Engineer: A helical tyrosine just after a pair of glutamates stands out at this site on the relaxase/mobilization nuclease domain protein from Peptoniphilaceae.

The target sequence is: MKSLSQDMENVNTINKYREIYKYHKKNPEDKQFAEEYYSELSVYKIAAKEILENYKKLPNTKEILSNLDKLQEKKNTLMQEYSSSKSTMDEFYKIRKNYGIYMDKEMER

The starting antibody Fv is: VH: QVQLVQSGAEVKKPGASVKVSCETSGYPFKFYATSWVRQAPGHGLEWMGWIRAIFDEINYAQKLQGRVTMTTDTSTSTAYMELRSLRSDDTAVYYCARLNMRTGSLDYWGQGTLVTVSS VL: DIQMTQSPSSVSASVGDRVTITCRASQGISNALAWFQHKPGKAPKLLIYAASKLASGVPSRFSGSGSGTDFTLTISSLQPEDFATYYCQQFYSDPITFGQGTRLEIK

Analyst: That tyrosine is target Y37. Numbering runs sequentially along each chain, including the antibody's VH and VL. Every structure here is predicted, and every verdict on binding is computed from those structures rather than measured.

Engineer: What does VH P28Y, in CDR-H1, do to the starting design?

Analyst: It makes a poorer predicted binder. A large aromatic replaces a rigid proline, but neither version has a reliable placement on the target, so contacts cannot explain the difference.

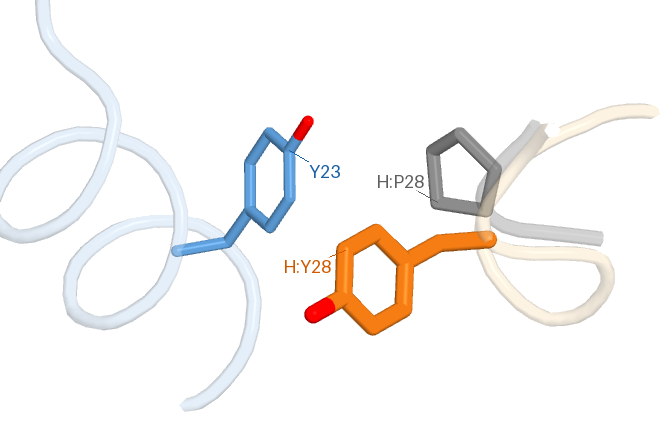
VH P28Y is overlaid near target Y23, with the old side chain gray, the new one orange and the target residue blue. Only one of the repeated predictions is pictured each time, with dashes for its possible hydrogen bonds; the text goes by what most predictions agree on, which may be fewer bonds.

Engineer: How about VH T103R, in CDR-H3?

Analyst: The modelled interaction gets far stronger. The antibody now takes a definite position, with VH R103 lying against target E35 and forming a salt bridge to it. Arginine offers reach and positive charge that threonine lacks, which probably suits this acidic patch. This candidate becomes the best design so far.

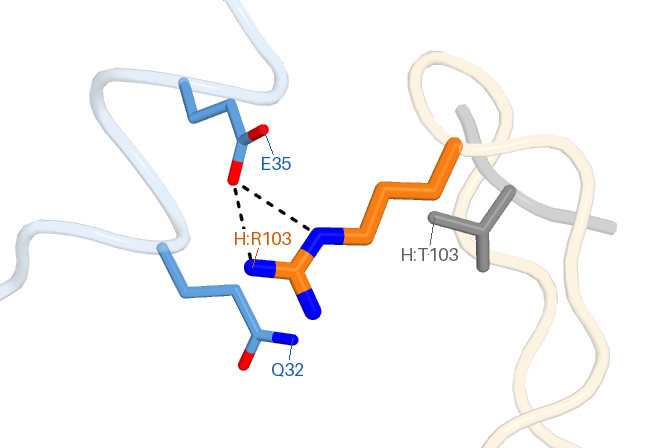
VH T103R is shown with target Q32 and E35.

Engineer: On that background, what comes of VH P28F+F31P in CDR-H1?

Analyst: It is a far poorer predicted binder, with no dependable pose. Beforehand, VH P28 rests on target Y23, while VH F31 sits among target E19, I20, Y23, F33 and Y37 and makes a backbone hydrogen bond to Y37. Proline has neither the aromatic ring nor a backbone NH, a plausible cause, although the substitutions are not separated.

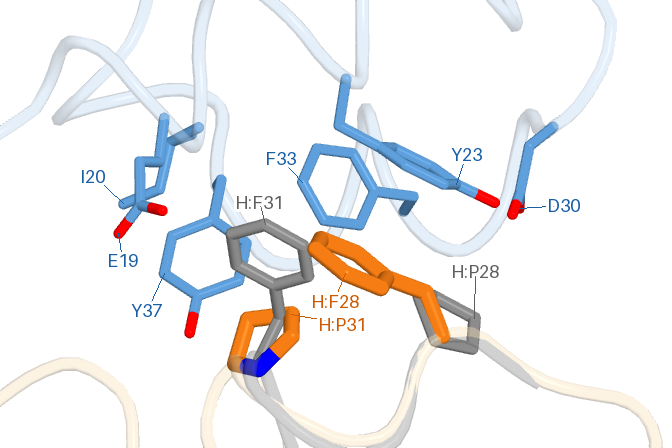
VH P28F+F31P is laid onto the earlier pose beside target E19, I20, Y23, D30, F33 and Y37.

Engineer: And VH I54F+F55D, in CDR-H2?

Analyst: Predicted binding weakens sharply. VH I54 contacts target E19 and I20, whereas phenylalanine there keeps only I20. VH F55 lies against target K16, Y17 and I20, and aspartate holds none of them. The pose moves, and VH R52 loses its hydrogen bond to target Y37. A small charged group seems a poor replacement for a ring covering nonpolar surface.

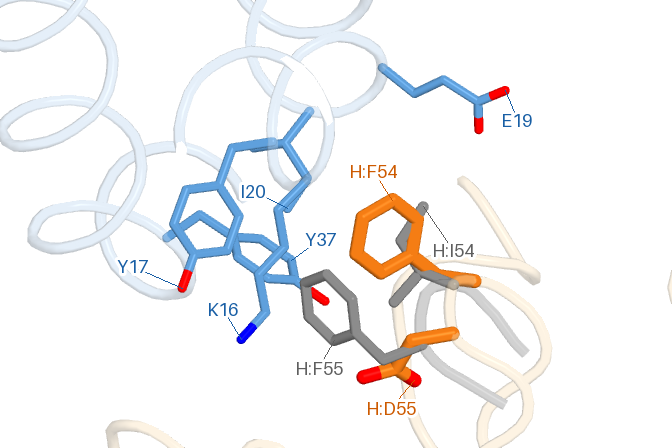
VH I54F+F55D appears with target K16, Y17, E19, I20 and Y37.

Engineer: What about VH Y32F+R103Q, spanning CDR-H1 and CDR-H3?

Analyst: The modelled interaction gets weaker. In a shifted pose, the ring at VH 32, now without its hydroxyl, moves from target E36 to F33. Neutral VH Q103 only grazes target Q32, E35 and I101. Losing the salt bridge is a likely cost, though either substitution could contribute.

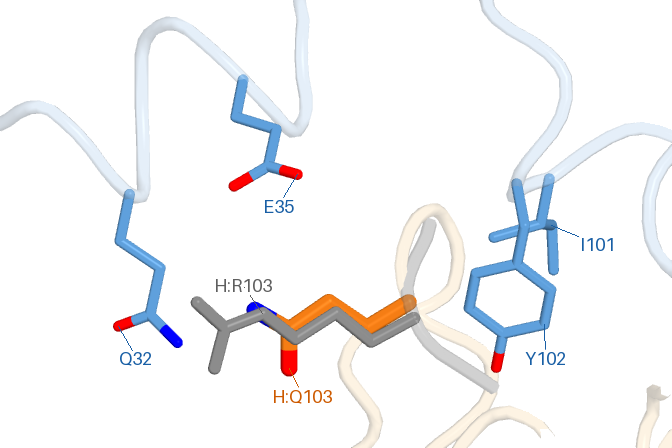
VH R103Q is overlaid near target Q32, E35, I101 and Y102.

Engineer: Suppose those positions take VH Y32E+R103V.

Analyst: That candidate is a much poorer predicted binder and cannot be placed with confidence. Valine cannot form the salt bridge to target E35, and glutamate puts a negative charge where VH Y32 lay against target E36. Both plausibly spoil the charge match.

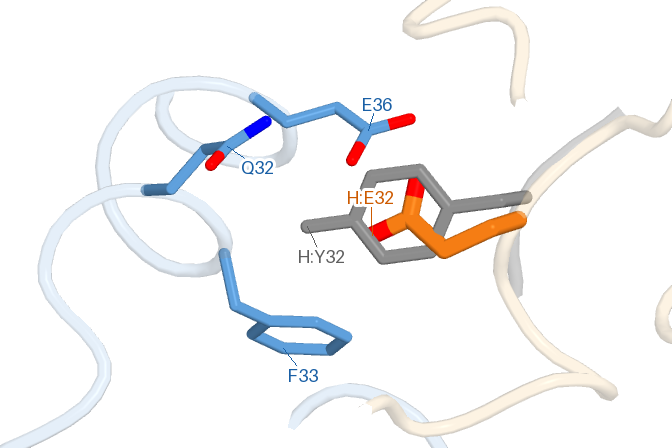
VH Y32E is shown with target Q32, F33 and E36.

Engineer: How does VH F55Y+R102L fare, in CDR-H2 and CDR-H3?

Analyst: The modelled interaction is far weaker, and the pose becomes uncertain. VH R102 had contacted target E35 and E36, with a backbone hydrogen bond to E36 and another hydrogen bond to target S39. Leucine removes its charge and polar tip, while tyrosine adds a hydroxyl to the ring beside target K16, Y17 and I20. Either could be responsible.

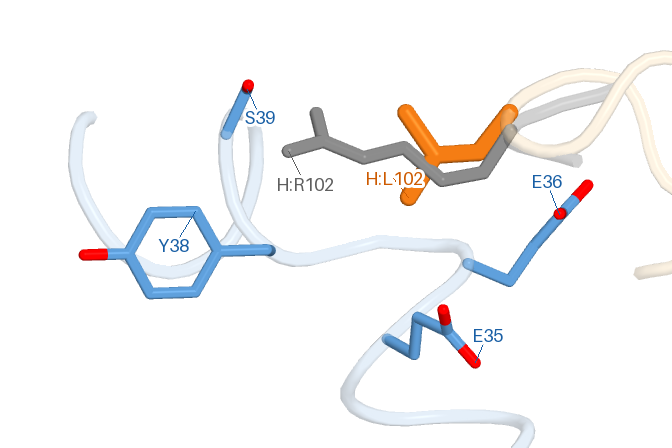
VH R102L is laid onto the earlier pose near target E35, E36, Y38 and S39.

Engineer: What follows from VH K30L+N100Q, in CDR-H1 and CDR-H3?

Analyst: Predicted binding is about the same, and the pair is not kept. Leucine gives up the salt bridge from VH K30 to target E19, and glutamine brushes target Q32 and E36 just as asparagine does. VH D107 also loses its hydrogen bond to target Q32. Neither lost interaction appears essential.

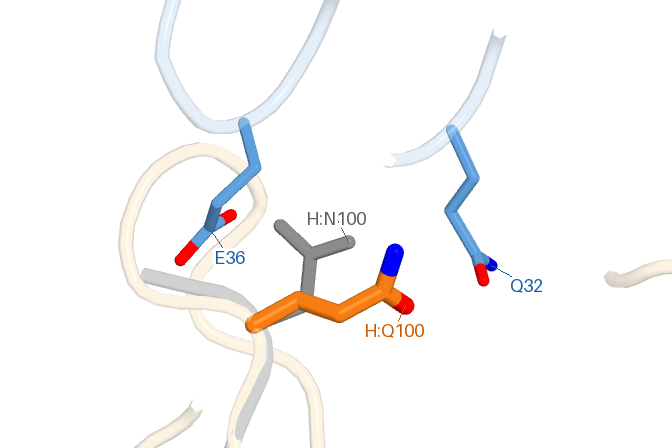
VH N100Q is overlaid beside target Q32 and E36.

Engineer: And VH Y32T+R98Y, in the same loops?

Analyst: This is a poorer predicted binder. The short threonine loses the contact of VH Y32 with target E36. VH Y98 hydrogen bonds to target Q32, as arginine did, and also to E36, against which VH N100 now settles. However, the shifted pose loses the backbone bond from VH R102 to target E36 and the packing of VH R103 against target E35. The losses apparently outweigh the gains.

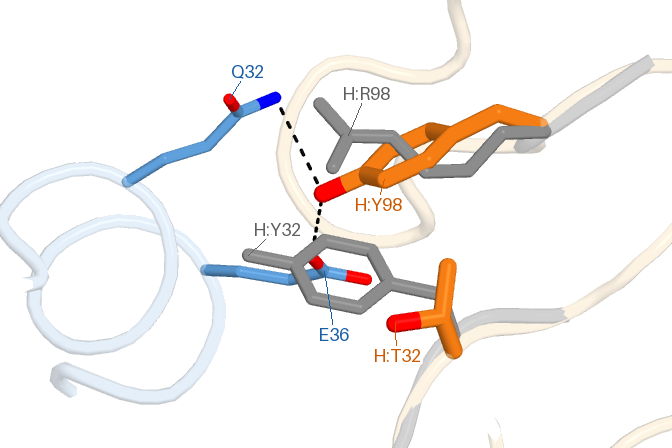
VH Y32T+R98Y is overlaid with target Q32 and E36.

Engineer: What does VH R52K+R103M do, in CDR-H2 and CDR-H3?

Analyst: It greatly weakens the modelled interaction. VH R52 hydrogen bonds to target Y37, which the shorter lysine hardly reaches despite having the same charge. Methionine gives up the salt bridge to target E35 and only skims Q32. As the pose changes, VH R102 gains a hydrogen bond to the backbone of target E35, seemingly too little to compensate.

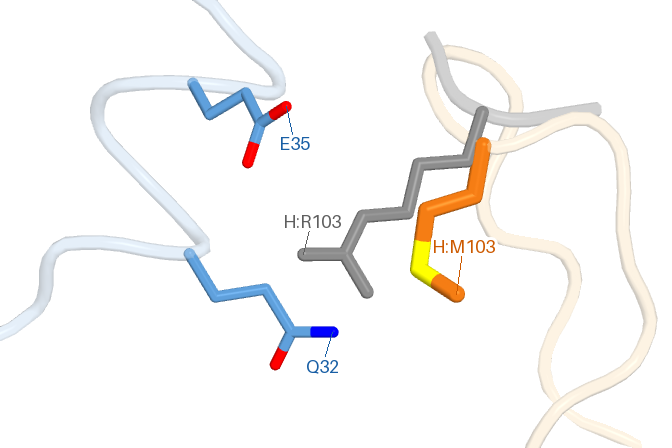
VH R103M appears with target Q32 and E35.

Engineer: How about VH M101F+D107Y, both in CDR-H3?

Analyst: It is a better predicted binder and becomes the best design so far. VH F101 keeps methionine's backbone hydrogen bond to target E36. VH Y107 drops aspartate's bond to target Q32 and finds no lasting partner, while VH Y32 gains a hydrogen bond to the backbone of target F33. That new bond, or less negative charge near an acidic surface, may help, but neither substitution can be credited alone.

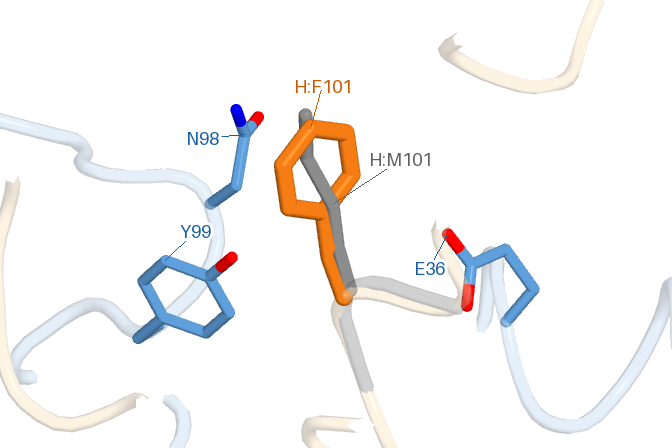
VH M101F is overlaid near target E36, N98 and Y99.

Engineer: With those carried forward, what happens with VH F31Y+F101Y?

Analyst: The modelled interaction gets far weaker. Both tyrosines keep the contacts of the phenylalanines, yet the pose shifts and VH Y32 loses its bond to the backbone of target F33. A hydroxyl may be hard to accommodate in the largely nonpolar cluster around VH 31, though the contacts do not establish that.

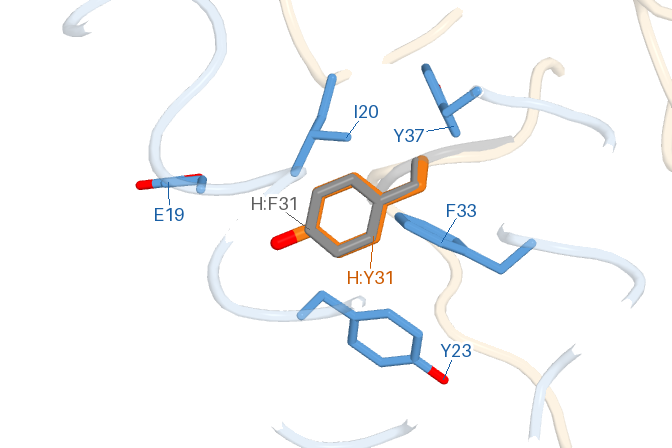
VH F31Y is shown among target E19, I20, Y23, F33 and Y37.

Engineer: And VH F101Y alone?

Analyst: A poorer predicted binder results. The backbone bond to target E36 survives in an altered pose, so the contacts do not explain the hydroxyl's cost. The drop is smaller than with the pair, suggesting that VH F31Y adds harm of its own.

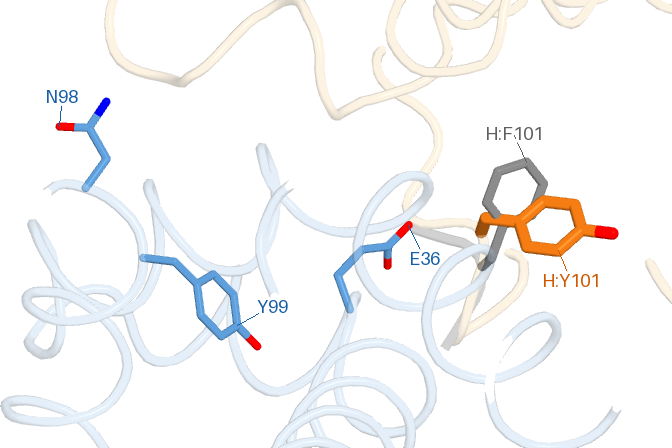
VH F101Y appears with target E36, N98 and Y99.

Engineer: What about VH F101Y + VL N31D, which brings in CDR-L1?

Analyst: Predicted binding is weaker than for the best design so far. VL 31 makes no stable contact as either residue. VH Y101 retains its backbone bond to target E36, but the antibody shifts and VH R103 stops packing against target E35. The outcome resembles VH F101Y alone, so the VL substitution offers no evident rescue.

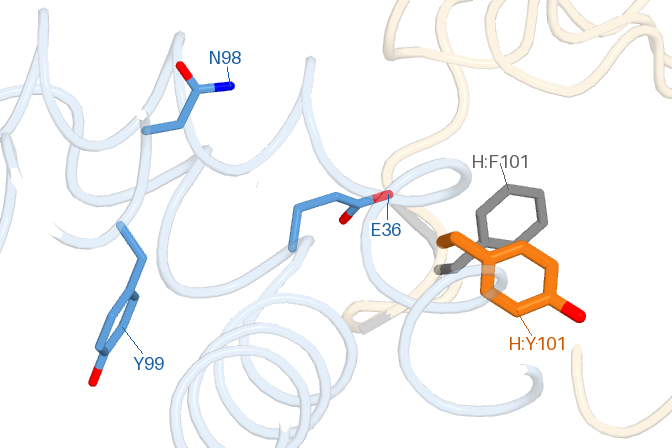
VH F101Y is drawn beside target E36, N98 and Y99.

Engineer: What is the effect of VH G104A + VL I96P, in CDR-H3 and CDR-L3?

Analyst: The modelled interaction is essentially unchanged, and neither substitution is retained. In a shifted pose, alanine's methyl group meets target M103 and the proline lightly touches target Y99. Neither position had a consistent contact before, so touching more surface does not necessarily help.

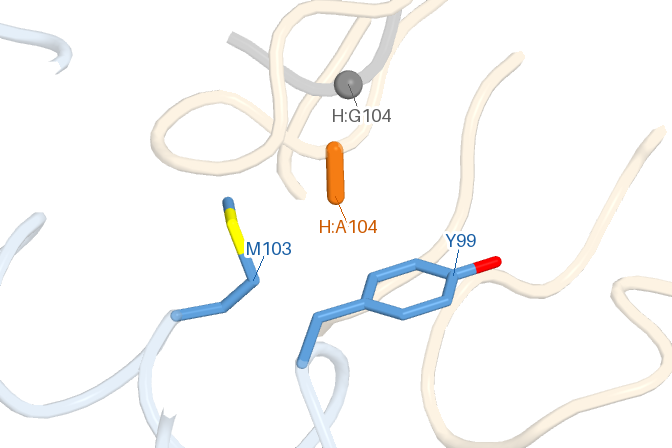
VH G104A is shown with target Y99 and M103.

Engineer: And VH F101N+G104I, within CDR-H3?

Analyst: That is a far poorer predicted binder. VH N101 lies against target E36 but lacks the backbone hydrogen bond, and isoleucine, like glycine, finds no steady partner. VH R52 loses its bond to target Y37, and VH R102 loses both its packing against target E35 and its backbone bond to E36. A branched residue replacing flexible glycine may distort the loop, as may removing the ring at VH 101.

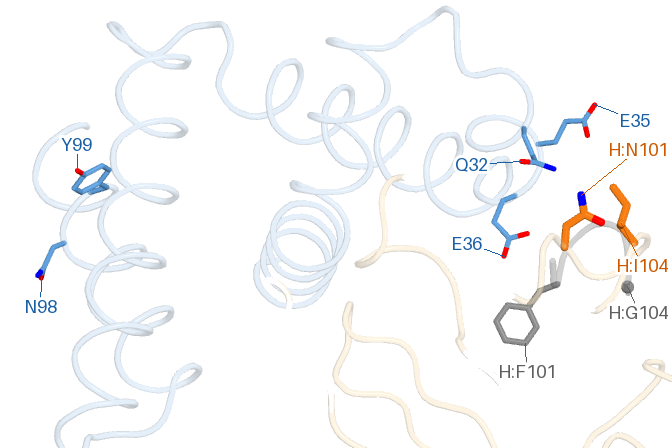
VH F101N+G104I appears with target Q32, E35, E36, N98 and Y99.

Engineer: What does VH N100S+R102P do in that loop?

Analyst: The modelled interaction gets stronger, making this the best design so far. Serine hydrogen bonds to target E36, which asparagine only brushed. Proline stays against E36 but gives up arginine's backbone bond to it and the contact with target E35. The pose adjusts, VH Y108 gains a hydrogen bond to target Q32, and VH R103 keeps its salt bridge to E35 without packing there. Proline may stiffen the loop in a shape suited to the new bonds, but its share is not isolated.

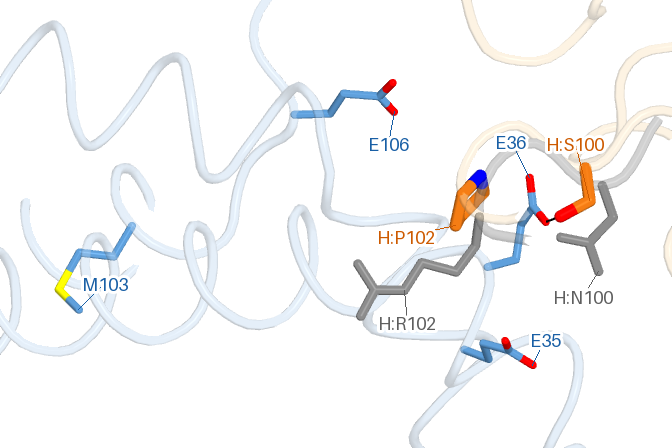
VH N100S+R102P is shown with target E35, E36, M103 and E106.

Engineer: From there, how does VH P28V+F31I in CDR-H1 fare?

Analyst: It is a much poorer predicted binder, with no trustworthy placement. The substitutions remove the proline resting on target Y23 and the ring lodged among target E19, I20, Y23, F33 and Y37. Both replacements are nonpolar, which suggests that this loop needs a particular shape as well as hydrophobicity.

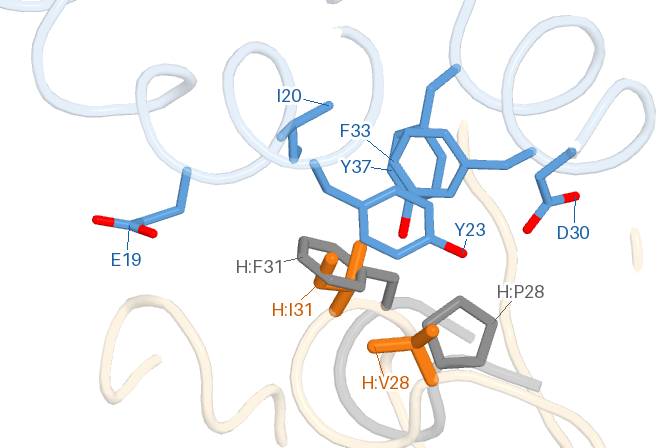
VH P28V+F31I appears with target E19, I20, Y23, D30, F33 and Y37.

Engineer: Which design is best overall?

Analyst: The one carrying VH N100S+M101F+R102P+T103R+D107Y, with VL unchanged. It is a far better predicted binder than the start, although confidence in its interface is only moderate.

Its sequence is: VH: QVQLVQSGAEVKKPGASVKVSCETSGYPFKFYATSWVRQAPGHGLEWMGWIRAIFDEINYAQKLQGRVTMTTDTSTSTAYMELRSLRSDDTAVYYCARLSFPRGSLYYWGQGTLVTVSS VL: DIQMTQSPSSVSASVGDRVTITCRASQGISNALAWFQHKPGKAPKLLIYAASKLASGVPSRFSGSGSGTDFTLTISSLQPEDFATYYCQQFYSDPITFGQGTRLEIK

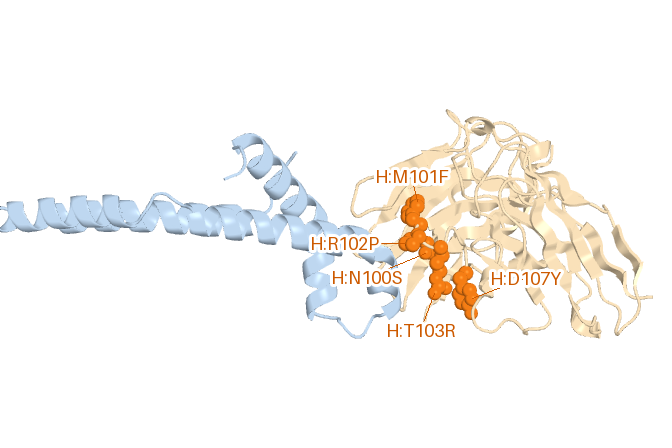
The whole final complex is shown with the target pale blue, the binder pale orange and the side chains that differ from the start as orange spheres.

Engineer: So what does this target want from a binder?

Analyst: The predictions favor an interface carried by VH, with rings on the target's nonpolar patch: phenylalanine at VH 31 among target I20, Y23, F33 and Y37, phenylalanine at VH 55 against target K16, Y17 and I20, and proline at VH 28 on target Y23.

On the acidic patch, they favor arginine at VH 103 for target E35, the only gain traced to a single substitution. Target E36 takes a hydrogen bond from VH S100, a backbone bond from VH F101 and packing from VH Y32 and P102. Further hydrogen bonds run from VH Y32 to the backbone of target F33, from VH R52 to target Y37, and from VH R98 and Y108 to target Q32.

They disfavor tyrosine in place of VH F101. On the less certain evidence of paired substitutions, they also argue against removing the charge at VH 103, putting acidic residues at VH 32 or 55, and replacing VH F31, Y32, R52 or F55, even with close chemical relatives.